# Fitting a helical minibinder to a bacterial YCII-related domain

A surface built from prolines, glycines, methionines and phenylalanines, with a few polar side chains among them, poses an awkward chemical problem. A binder must cover the nonpolar parts while leaving nearby amides and backbone groups with partners, whether protein or water. Our target, a bacterial YCII-related domain-containing protein, presents such a surface to a 79-residue minibinder.

Target sequence: MSVYLYRLIPPRPDFPAGMTPAEGAAMQSHFAYWTGQMNRGSVIVYGPVPDPKGTWGIAVLTVGDEAQARTICAGDPAVTANAGFSFELIAMPHAIVRGDTANAS

Starting binder: SKRKELIKRLWDIVFIAMFRMPYRFTRILQRLEEEGESEEEIEKVKEEQKRYEERFAKLMELLRKLEEEEEEEEEEEEQ

Predicted complex (target, then binder):
């Protein structure tokens, strides 16, 4: 299993203020989508990050490879809606996840 | 202004509620599946989730109207 950082970048720094109907619909689908990924076991943590420079979204994925990570991220309704959202996907090859153990011997 | 700040905070509140709602419904649906509930009961919960999504759309429309009123008042004061 490999770990990937997904960062969703909203259309403007003051988002969610002034959400258009299209942005609101995209966000409802987006939240349902990542909840579904959490249930499938593909996500360790997800949610909004209240950064003083502008709120953004995070999901940390545990999947088999980069192709799976990209397929999941490309399927995000926030991205497919073409409502001004963009995303970054970054591999975390040295991630330590809770429950990881190394046998000493 | 204080009104503009309040409207921005209301947007944040609605946004967080929208974020949390799918998770809440997922927990309910998982419990129903574990208890072996019928597909009819599961569908009722999914329909309730859709009604909440419609309520968020209405709340956002109200917030947009409040923002439009605030912008109009500012433009009138600047003239």
């Amino acid at each position: 299993m490999s770990v990937y950082l997904y960062r969703l970048i909203p259309p403007r720094p003051d988002f969610p203020a002034g959400m258009t109907p299209a942005e609101g619909a995209a966000m409802q689908s987006h939240f349902a989508y990542w909840t579904g990924q959490m249930n499938r076991g593909s996500v360790i943590v997800y949610g909004p990050v209240p950064d003083p420079k502008g709120t953004w979204g995070i999901a940390v994925l545990t999947v088999g490879d980069e192709a799976q990570a990209r397929t999941i991220c490309a399927g995000d309704p926030a991205v497919t809606a073409n409502a001004g959202f963009s995303f970054e996907l970054i591999a975390m090859p040295h991630a330590i996840v809770r429950g990881d153990t190394a046998n000493a011997s | 202004s204080k009104r503009k700040e309040l409207i921005k905070r209301l947007w944040d509140i609605v946004f967080i509620a929208m974020f949390r709602m799918p998770y809440r419904f997922t927990r309910i649906l998982q419990r129903l599946e574990e208890e072996g509930e019928s597909e009819e009961e599961i569908e009722k919960v999914k329909e309730e989730q859709k009604r909440y999504e419609e309520r968020f759309a209405k709340l956002m429309e109200l917030l947009r109207k409040l923002e439009e009123e605030e912008e109009e008042e500012e433009e009138e004061e600047e003239q």

Every structure and binding change here is a model's prediction, not a measurement.

The site spans a target loop around Pro16 and Met19, a helix bearing Gln28, Phe31 and Thr35, and a strand around Pro48. The binder's first helix makes most of the starting contacts, with support from its second. Each step mutates the current lead, the best design so far, and is judged against it.

## Step 1: Pro22→Asn

Binder Pro22, in the first helix, rests against target Phe31 and Ala32. Changing it to asparagine is predicted to make the binder more potent.

Asn22 keeps the Phe31 contact and hydrogen bonds to the target's Gln28 side chain and the backbone of Gln28 and Ala32. Further along, binder Arg27 and Gln30 reach target Thr35 and Asn39. The new bonds probably help, as may removing a proline from a helix. This variant becomes the current lead.

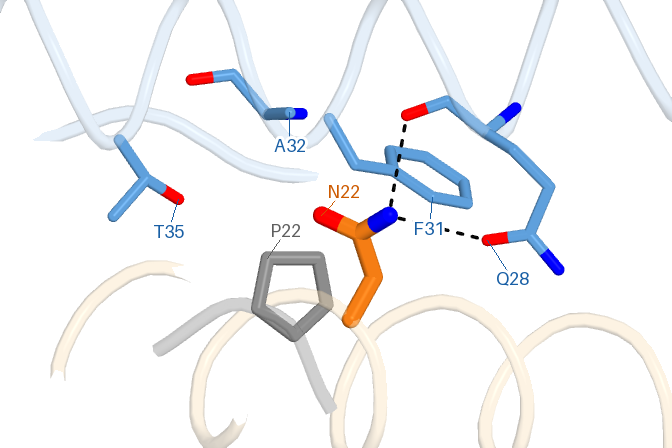
Pro22→Asn beside target Gln28, Phe31, Ala32 and Thr35, with the old side chain gray, the new one orange and target residues blue. Throughout, dashed lines are the polar contacts of just the one model drawn; only those that persist from model to model count as bonds in the text.

## Step 2: Phe15→Tyr

Binder Phe15 sits among the target's own Phe15, Pro16, Met19, Met27 and Phe31. In the model, the tyrosine variant engages the target about as strongly as the current lead.

The ring keeps those neighbors and also reaches target Thr55. The hydroxyl apparently fits but adds little, and phenylalanine stays.

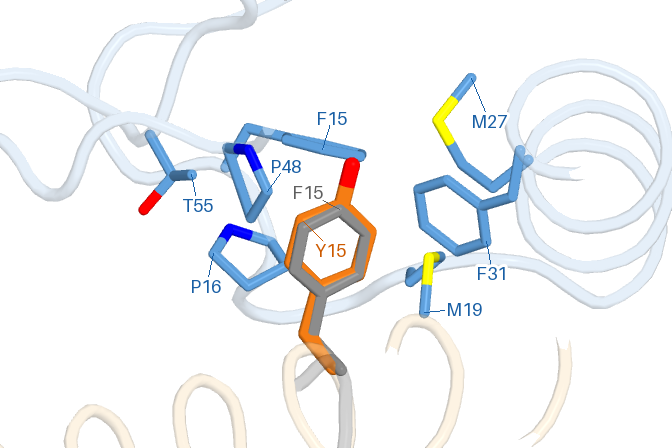
Phe15→Tyr among target Phe15, Pro16, Met19, Met27, Phe31 and Thr55.

## Step 3: Trp11→Leu + Phe15→Arg + Glu67→Arg

Binder Trp11 covers the target loop from Pro16 to Met19, Phe15 occupies the nonpolar cluster, and Glu67, in the second helix, only grazes target Ala17 and Gly18. The computed verdict on changing all three is a large loss.

The model cannot place this variant reliably, so its contacts are unknown. Putting a charge among nonpolar residues while removing two aromatic rings is a plausible cause, though the mutations cannot be separated.

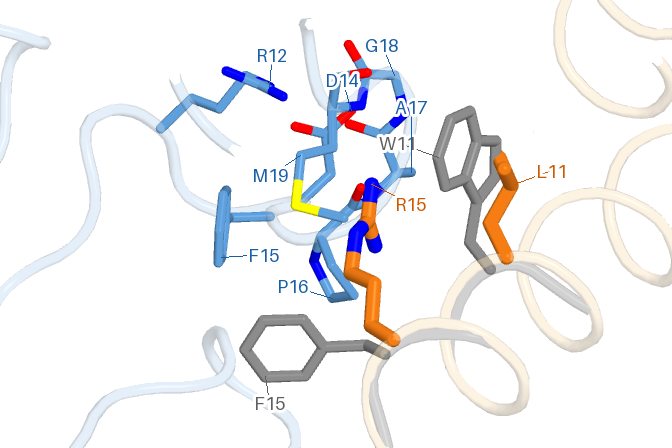
Phe15→Arg and Trp11→Leu, overlaid on the current lead's pose near target Phe15, Pro16, Ala17, Gly18 and Met19.

## Step 4: Ala57→Leu

Binder Ala57, in the second helix, has no consistent contact with the target. With leucine there, predicted binding is essentially unchanged.

Leu57 reaches target Pro21, while binder Gln30 loses touch with target Asn39. A small peripheral contact seems to buy little, and alanine stays.

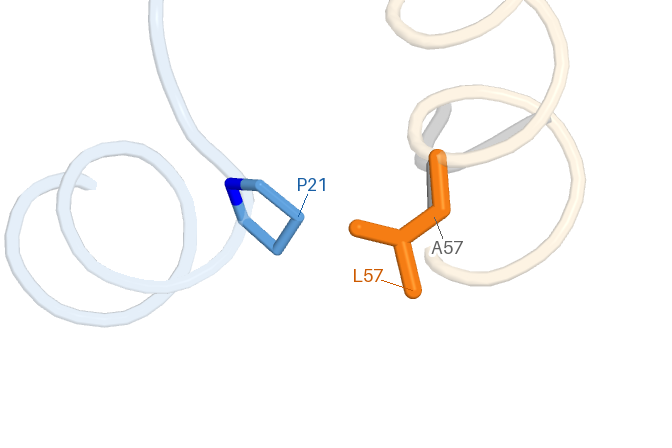
Ala57→Leu next to target Pro21.

## Step 5: Phe19→Met + Tyr23→Asn + Thr26→Tyr

Binder Phe19 lies against target Phe31 and the Tyr46–Gly47–Pro48 stretch, while Tyr23 and Thr26 both touch target Thr35. With these three mutations, the modelled complex weakens sharply.

Of Phe19's partners, methionine keeps only Phe31 and Pro48. Asn23 hardly reaches Thr35, and Tyr26 spreads across target Thr35, Gly36 and Asn39, while binder Arg27 and Gln30 lose their contacts. Moving the bulk from position 23 to 26 may disturb how the helices meet, but this step isolates nothing.

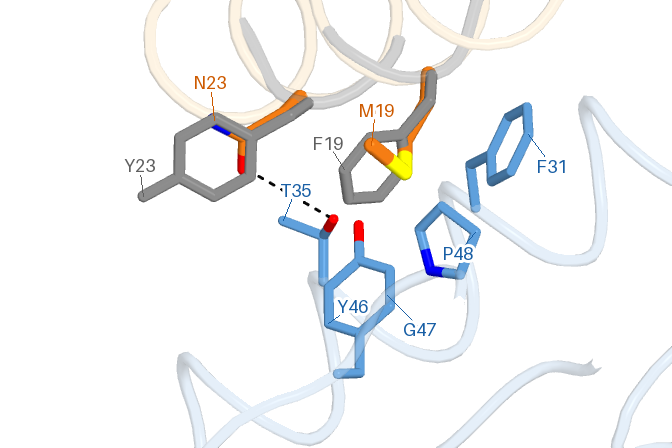
Phe19→Met and Tyr23→Asn with target Phe31, Thr35, Tyr46, Gly47 and Pro48.

## Step 6: Asn22→Ser

Binder Asn22 hydrogen bonds to target Gln28 and Ala32 and touches Phe31. Serine here is expected to yield a looser binder.

Ser22 keeps Phe31 and the bond to the Ala32 backbone but loses both bonds to Gln28, and binder Arg27 leaves target Thr35. Serine is probably too short to bridge the two target residues, so asparagine stays.

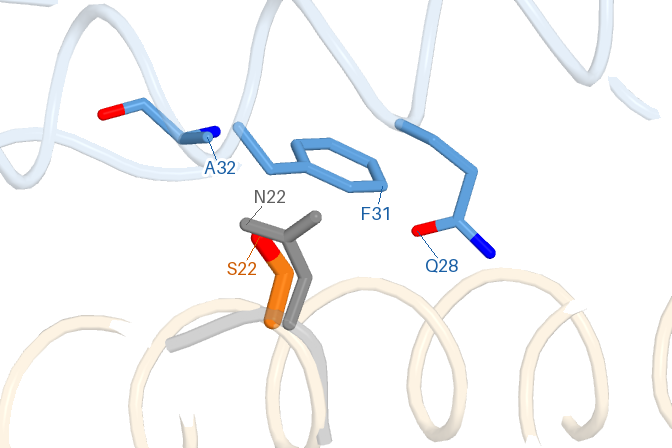
Asn22→Ser facing target Gln28, Phe31 and Ala32.

## Step 7: Trp11→Phe

Binder Trp11 lies over target Pro16, Ala17, Gly18 and Met19. Phenylalanine is predicted to leave the binder about equally potent.

The smaller ring gives up Met19 but still covers the other three, and binder Asp12 and Arg64 pick up target Pro16 and Gly18. A flat nonpolar face may be most of what this loop needs. Tryptophan stays.

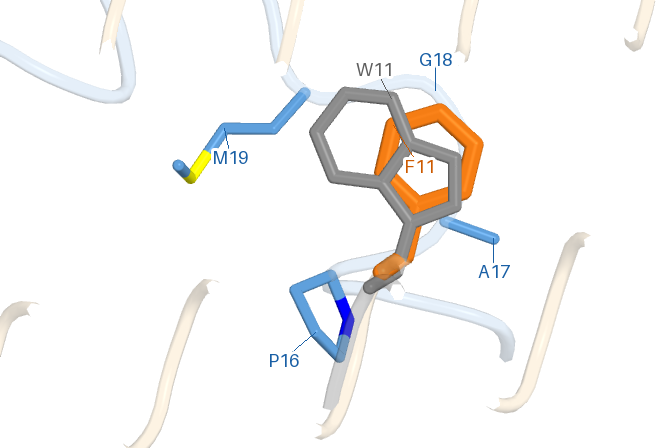
Trp11→Phe over target Pro16, Ala17, Gly18 and Met19.

## Step 8: Phe19→Met

Binder Phe19, which touches target Phe31, Tyr46, Gly47 and Pro48, now changes alone. The modelled variant holds the target about as firmly as the current lead, and is not adopted.

The methionine retains only Phe31 and Pro48, so the other contacts look dispensable. This points to position 23, position 26 or the combination as the trouble in step 5.

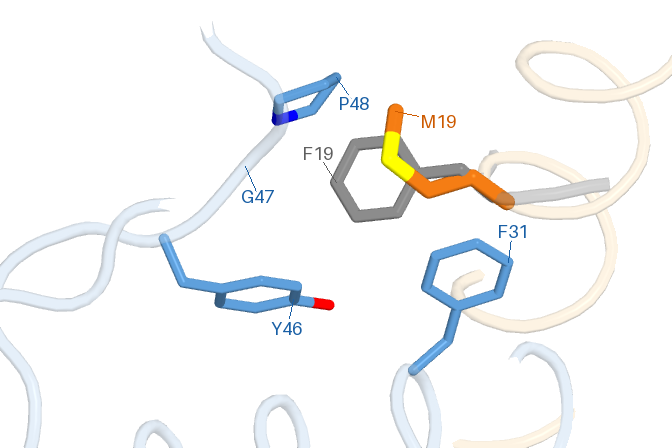
Phe19→Met beside target Phe31, Tyr46, Gly47 and Pro48.

## Step 9: Asp12→Trp + Phe19→Leu + Met60→Thr

Binder Asp12 only brushes target Pro16, Phe19 spans target Phe31 and the strand, and Met60, in the second helix, touches target Met19. The predicted result is a gain.

Trp12 contacts target Pro16, Pro48, Pro50 and Thr55. Leu19 keeps Phe31 and Pro48, binder Phe15 now reaches Pro48 too, and Thr60 largely withdraws from Met19. An indole suits proline rings far better than a carboxylate does, making Trp12 the likeliest contributor, although it is not tested alone. All three mutations pass into the new current lead.

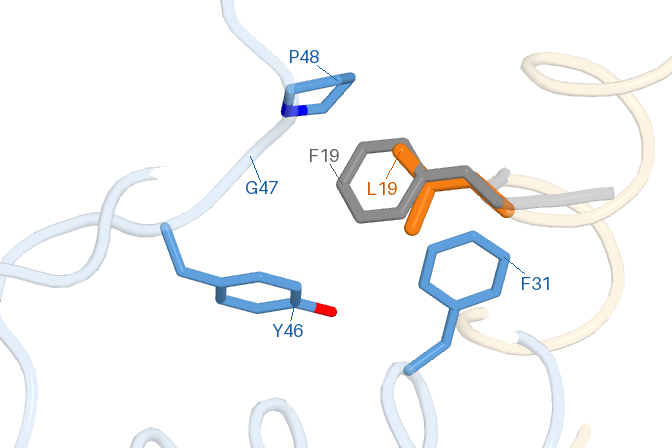
Phe19→Leu beside target Phe31, Tyr46, Gly47 and Pro48.

## Step 10: Phe15→Trp

Binder Phe15 now touches target Phe15, Pro16, Met19, Met27, Phe31 and Pro48. With tryptophan in its place, predicted binding falls.

Trp15 keeps every neighbor and adds target Thr55, so the contacts do not explain the loss. The larger ring may fit this enclosed space less comfortably. Phenylalanine stays.

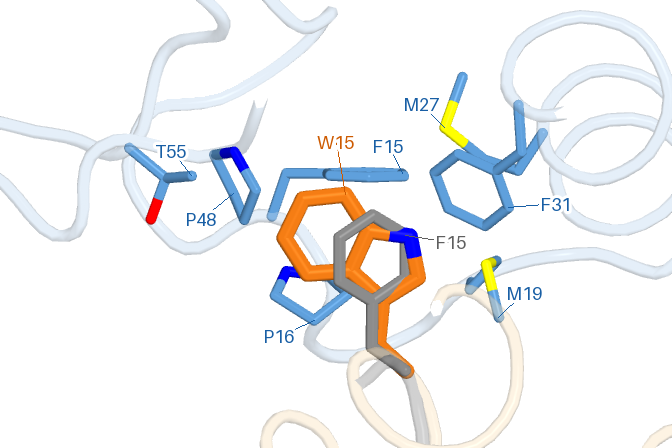
Phe15→Trp among target Phe15, Pro16, Met19, Met27, Phe31, Pro48 and Thr55.

## Step 11: Leu19→Ser + Asn22→Gln + Gln30→His

Binder Leu19 touches target Phe31 and Pro48, Asn22 bonds to target Gln28 and Ala32, and Gln30 now hydrogen bonds to target Asn39. After all three change, the computed complex holds much as before.

Ser19 keeps only Phe31. Gln22 retains the bond to the Gln28 side chain but loses the backbone bonds, and His30 touches Asn39 without bonding. Binder Arg64 lets go of target Met19 and Pro21, while binder Met18 gains Phe31 and the Glu53 backbone bonds to Gln28. These shifts may offset one another. The current lead stands.

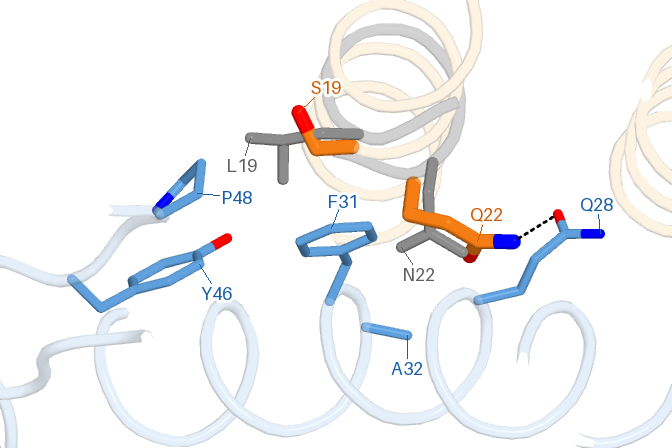
Asn22→Gln and Leu19→Ser with target Gln28, Phe31, Ala32 and Pro48.

## Step 12: Phe15→Tyr

Binder Phe15 is again the subject, still in its nonpolar cluster but now with Trp12 nearby. Tyrosine is predicted to give a binder equivalent to the current lead.

Its contacts match phenylalanine's. Together with steps 2 and 10, this suggests that a six-membered ring is the size that fits, with or without a hydroxyl. Phenylalanine stays.

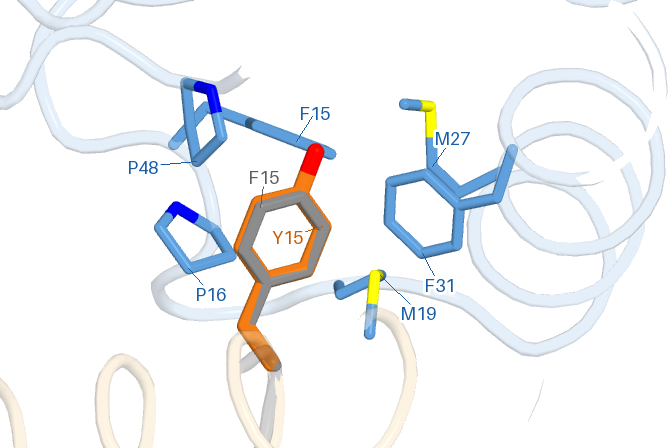
Phe15→Tyr with target Phe15, Pro16, Met19, Met27, Phe31 and Pro48.

## Step 13: Phe15→Asn + Met18→Val + Leu19→Phe

Binder Phe15 fills the cluster, Met18 touches target Met19 and Gln28, and Leu19 touches target Phe31 and Pro48. Together the mutations are expected to make the binder far less potent.

Asn15 reaches only target Pro16, Val18 shifts to Phe31, and binder Asn22 loses its bond to the Gln28 side chain. Phe19 regains target Tyr46 and Gly47, evidently without making up the difference. Emptying the cluster is the likeliest cause, though valine may share the blame.

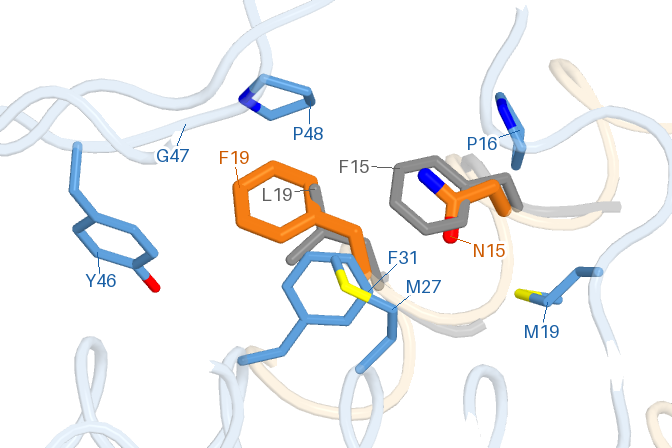
Phe15→Asn and Leu19→Phe with target Pro16, Met19, Met27, Phe31, Tyr46 and Pro48.

## Step 14: Met18→Thr + Leu19→Met + Asn22→Phe

Binder Met18 contacts target Met19 and Gln28, Leu19 contacts target Phe31 and Pro48, and Asn22 supplies the hydrogen bonds to target Gln28 and Ala32. In the model, this variant engages the target less strongly than the current lead.

The new methionine keeps leucine's partners, but Thr18 touches only Phe31, and Phe22 lies against Gln28 without bonding. Binder Phe56 gains target Met19, Gly24 and Gln28. The lost hydrogen bonds probably matter, though their effect cannot be separated from shortening residue 18.

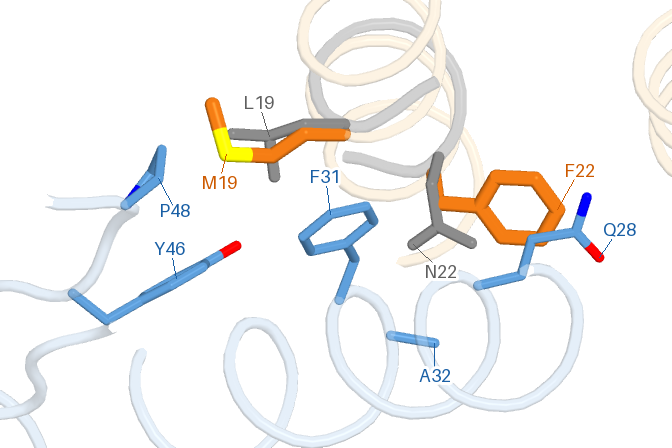
Asn22→Phe and Leu19→Met with target Gln28, Phe31, Ala32 and Pro48.

## Step 15: Glu53→Asn

Binder Glu53, in the second helix, rests against target Gln28. The computed verdict on asparagine is a loss.

Asn53 still touches Gln28 and bonds to it through the binder's backbone, but binder Asn22 loses both its Gln28 bonds and its Phe31 contact. The cost therefore seems indirect, a disturbance of the neighboring network. Glutamate stays.

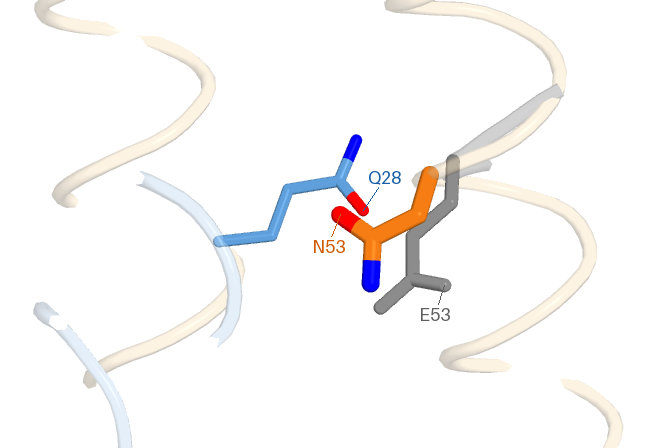
Glu53→Asn next to target Gln28.

## Step 16: Gln30→Tyr

Binder Gln30 touches and hydrogen bonds to target Asn39 at one end of the interface. With tyrosine, predicted binding stays about level.

Tyr30 keeps the contact without the bond. Such a peripheral bond probably competes with water and is worth little. Glutamine stays.

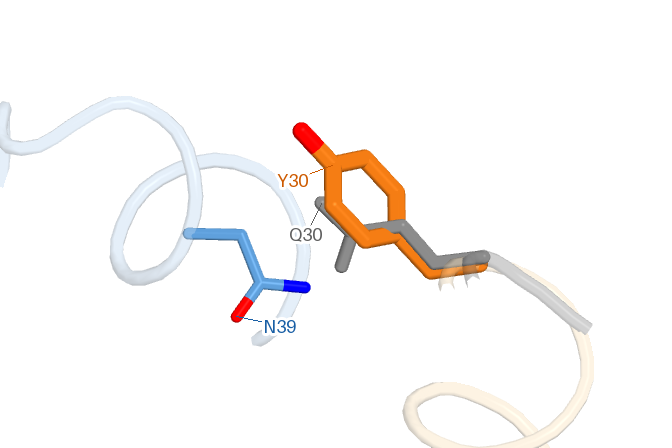
Gln30→Tyr next to target Asn39.

## Step 17: Trp11→His + Trp12→Asp + Tyr23→Leu

Binder Trp11 covers the target loop, Trp12 lies on target Pro16, Pro48, Pro50 and Thr55, and Tyr23 touches target Thr35. With all three replaced, the modelled complex weakens greatly.

His11 loses target Met19 but bonds to the Gly18 backbone, Asp12 scarcely meets Pro16, and Leu23 keeps Thr35. Binder Arg64 also releases target Met19 and Pro21. Stripping both indoles from the proline-rich surface is the probable cause, consistent with step 9, though no single mutation is isolated.

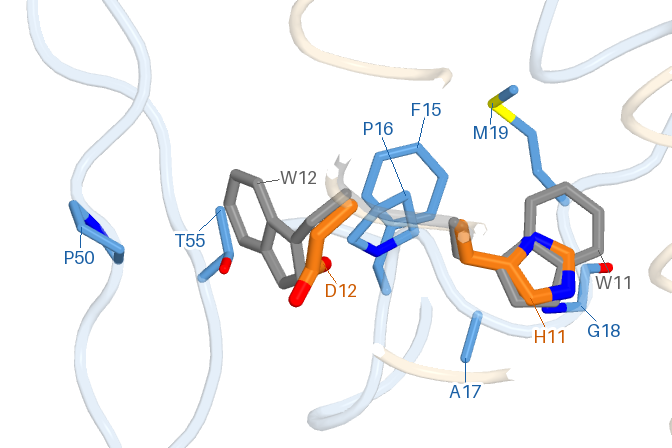
Trp11→His and Trp12→Asp with target Pro16, Ala17, Gly18, Met19, Pro50 and Thr55.

## Step 18: Tyr23→His

Binder Tyr23 leans on target Thr35. Histidine is expected to yield a binder on a par with the current lead.

His23 keeps that contact and adds a hydrogen bond to Thr35, which may merely replace one to water. Tyrosine stays.

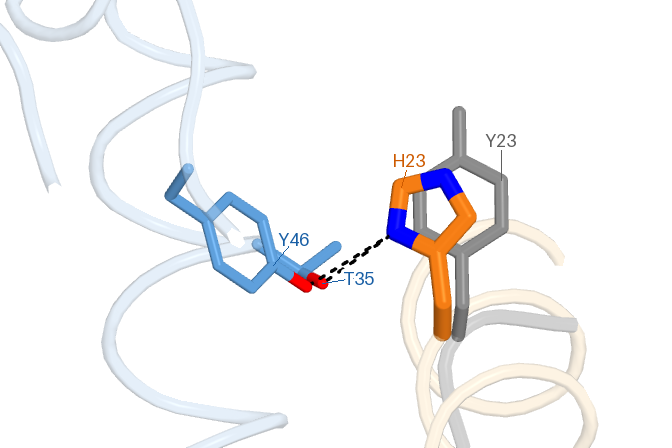
Tyr23→His near target Thr35 and Tyr46.

## What this target wants

The best design is the step 9 variant, carrying Asp12→Trp + Phe19→Leu + Pro22→Asn + Met60→Thr. Its interface is modelled with confidence, and it is predicted to bind far better than the starting design.

Final binder: SKRKELIKRLWWIVFIAMLRMNYRFTRILQRLEEEGESEEEIEKVKEEQKRYEERFAKLTELLRKLEEEEEEEEEEEEQ

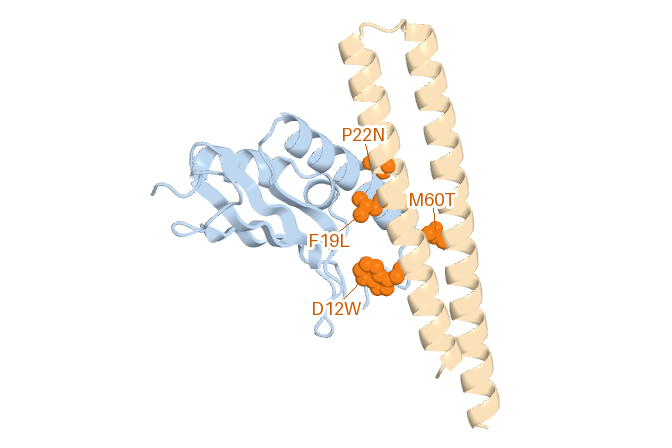
The final complex, with the target pale blue, the binder pale orange and side chains that differ from the start as orange spheres.

The predictions favor an aromatic core on the binder's first helix. Position 15 wants phenylalanine or tyrosine against target Met19, Met27 and Phe31. Position 11 accepts tryptophan or phenylalanine over the target loop, and tryptophan at 12 appears to suit target Pro16, Pro48 and Pro50, although that evidence comes from combined mutations.

Beside this core, the predictions favor an amide at binder position 22 that bonds to target Gln28. Asparagine has the best support, with Glu53 retained nearby. Binder positions 19 and 30 are forgiving, histidine can replace Tyr23, and extra peripheral contacts bring no clear predicted gain.

The models argue against tryptophan at binder position 15, serine at 22 and asparagine at 53. Less directly, they warn against small polar or charged residues in the aromatic core, shortening Met18, and moving bulk from position 23 to 26.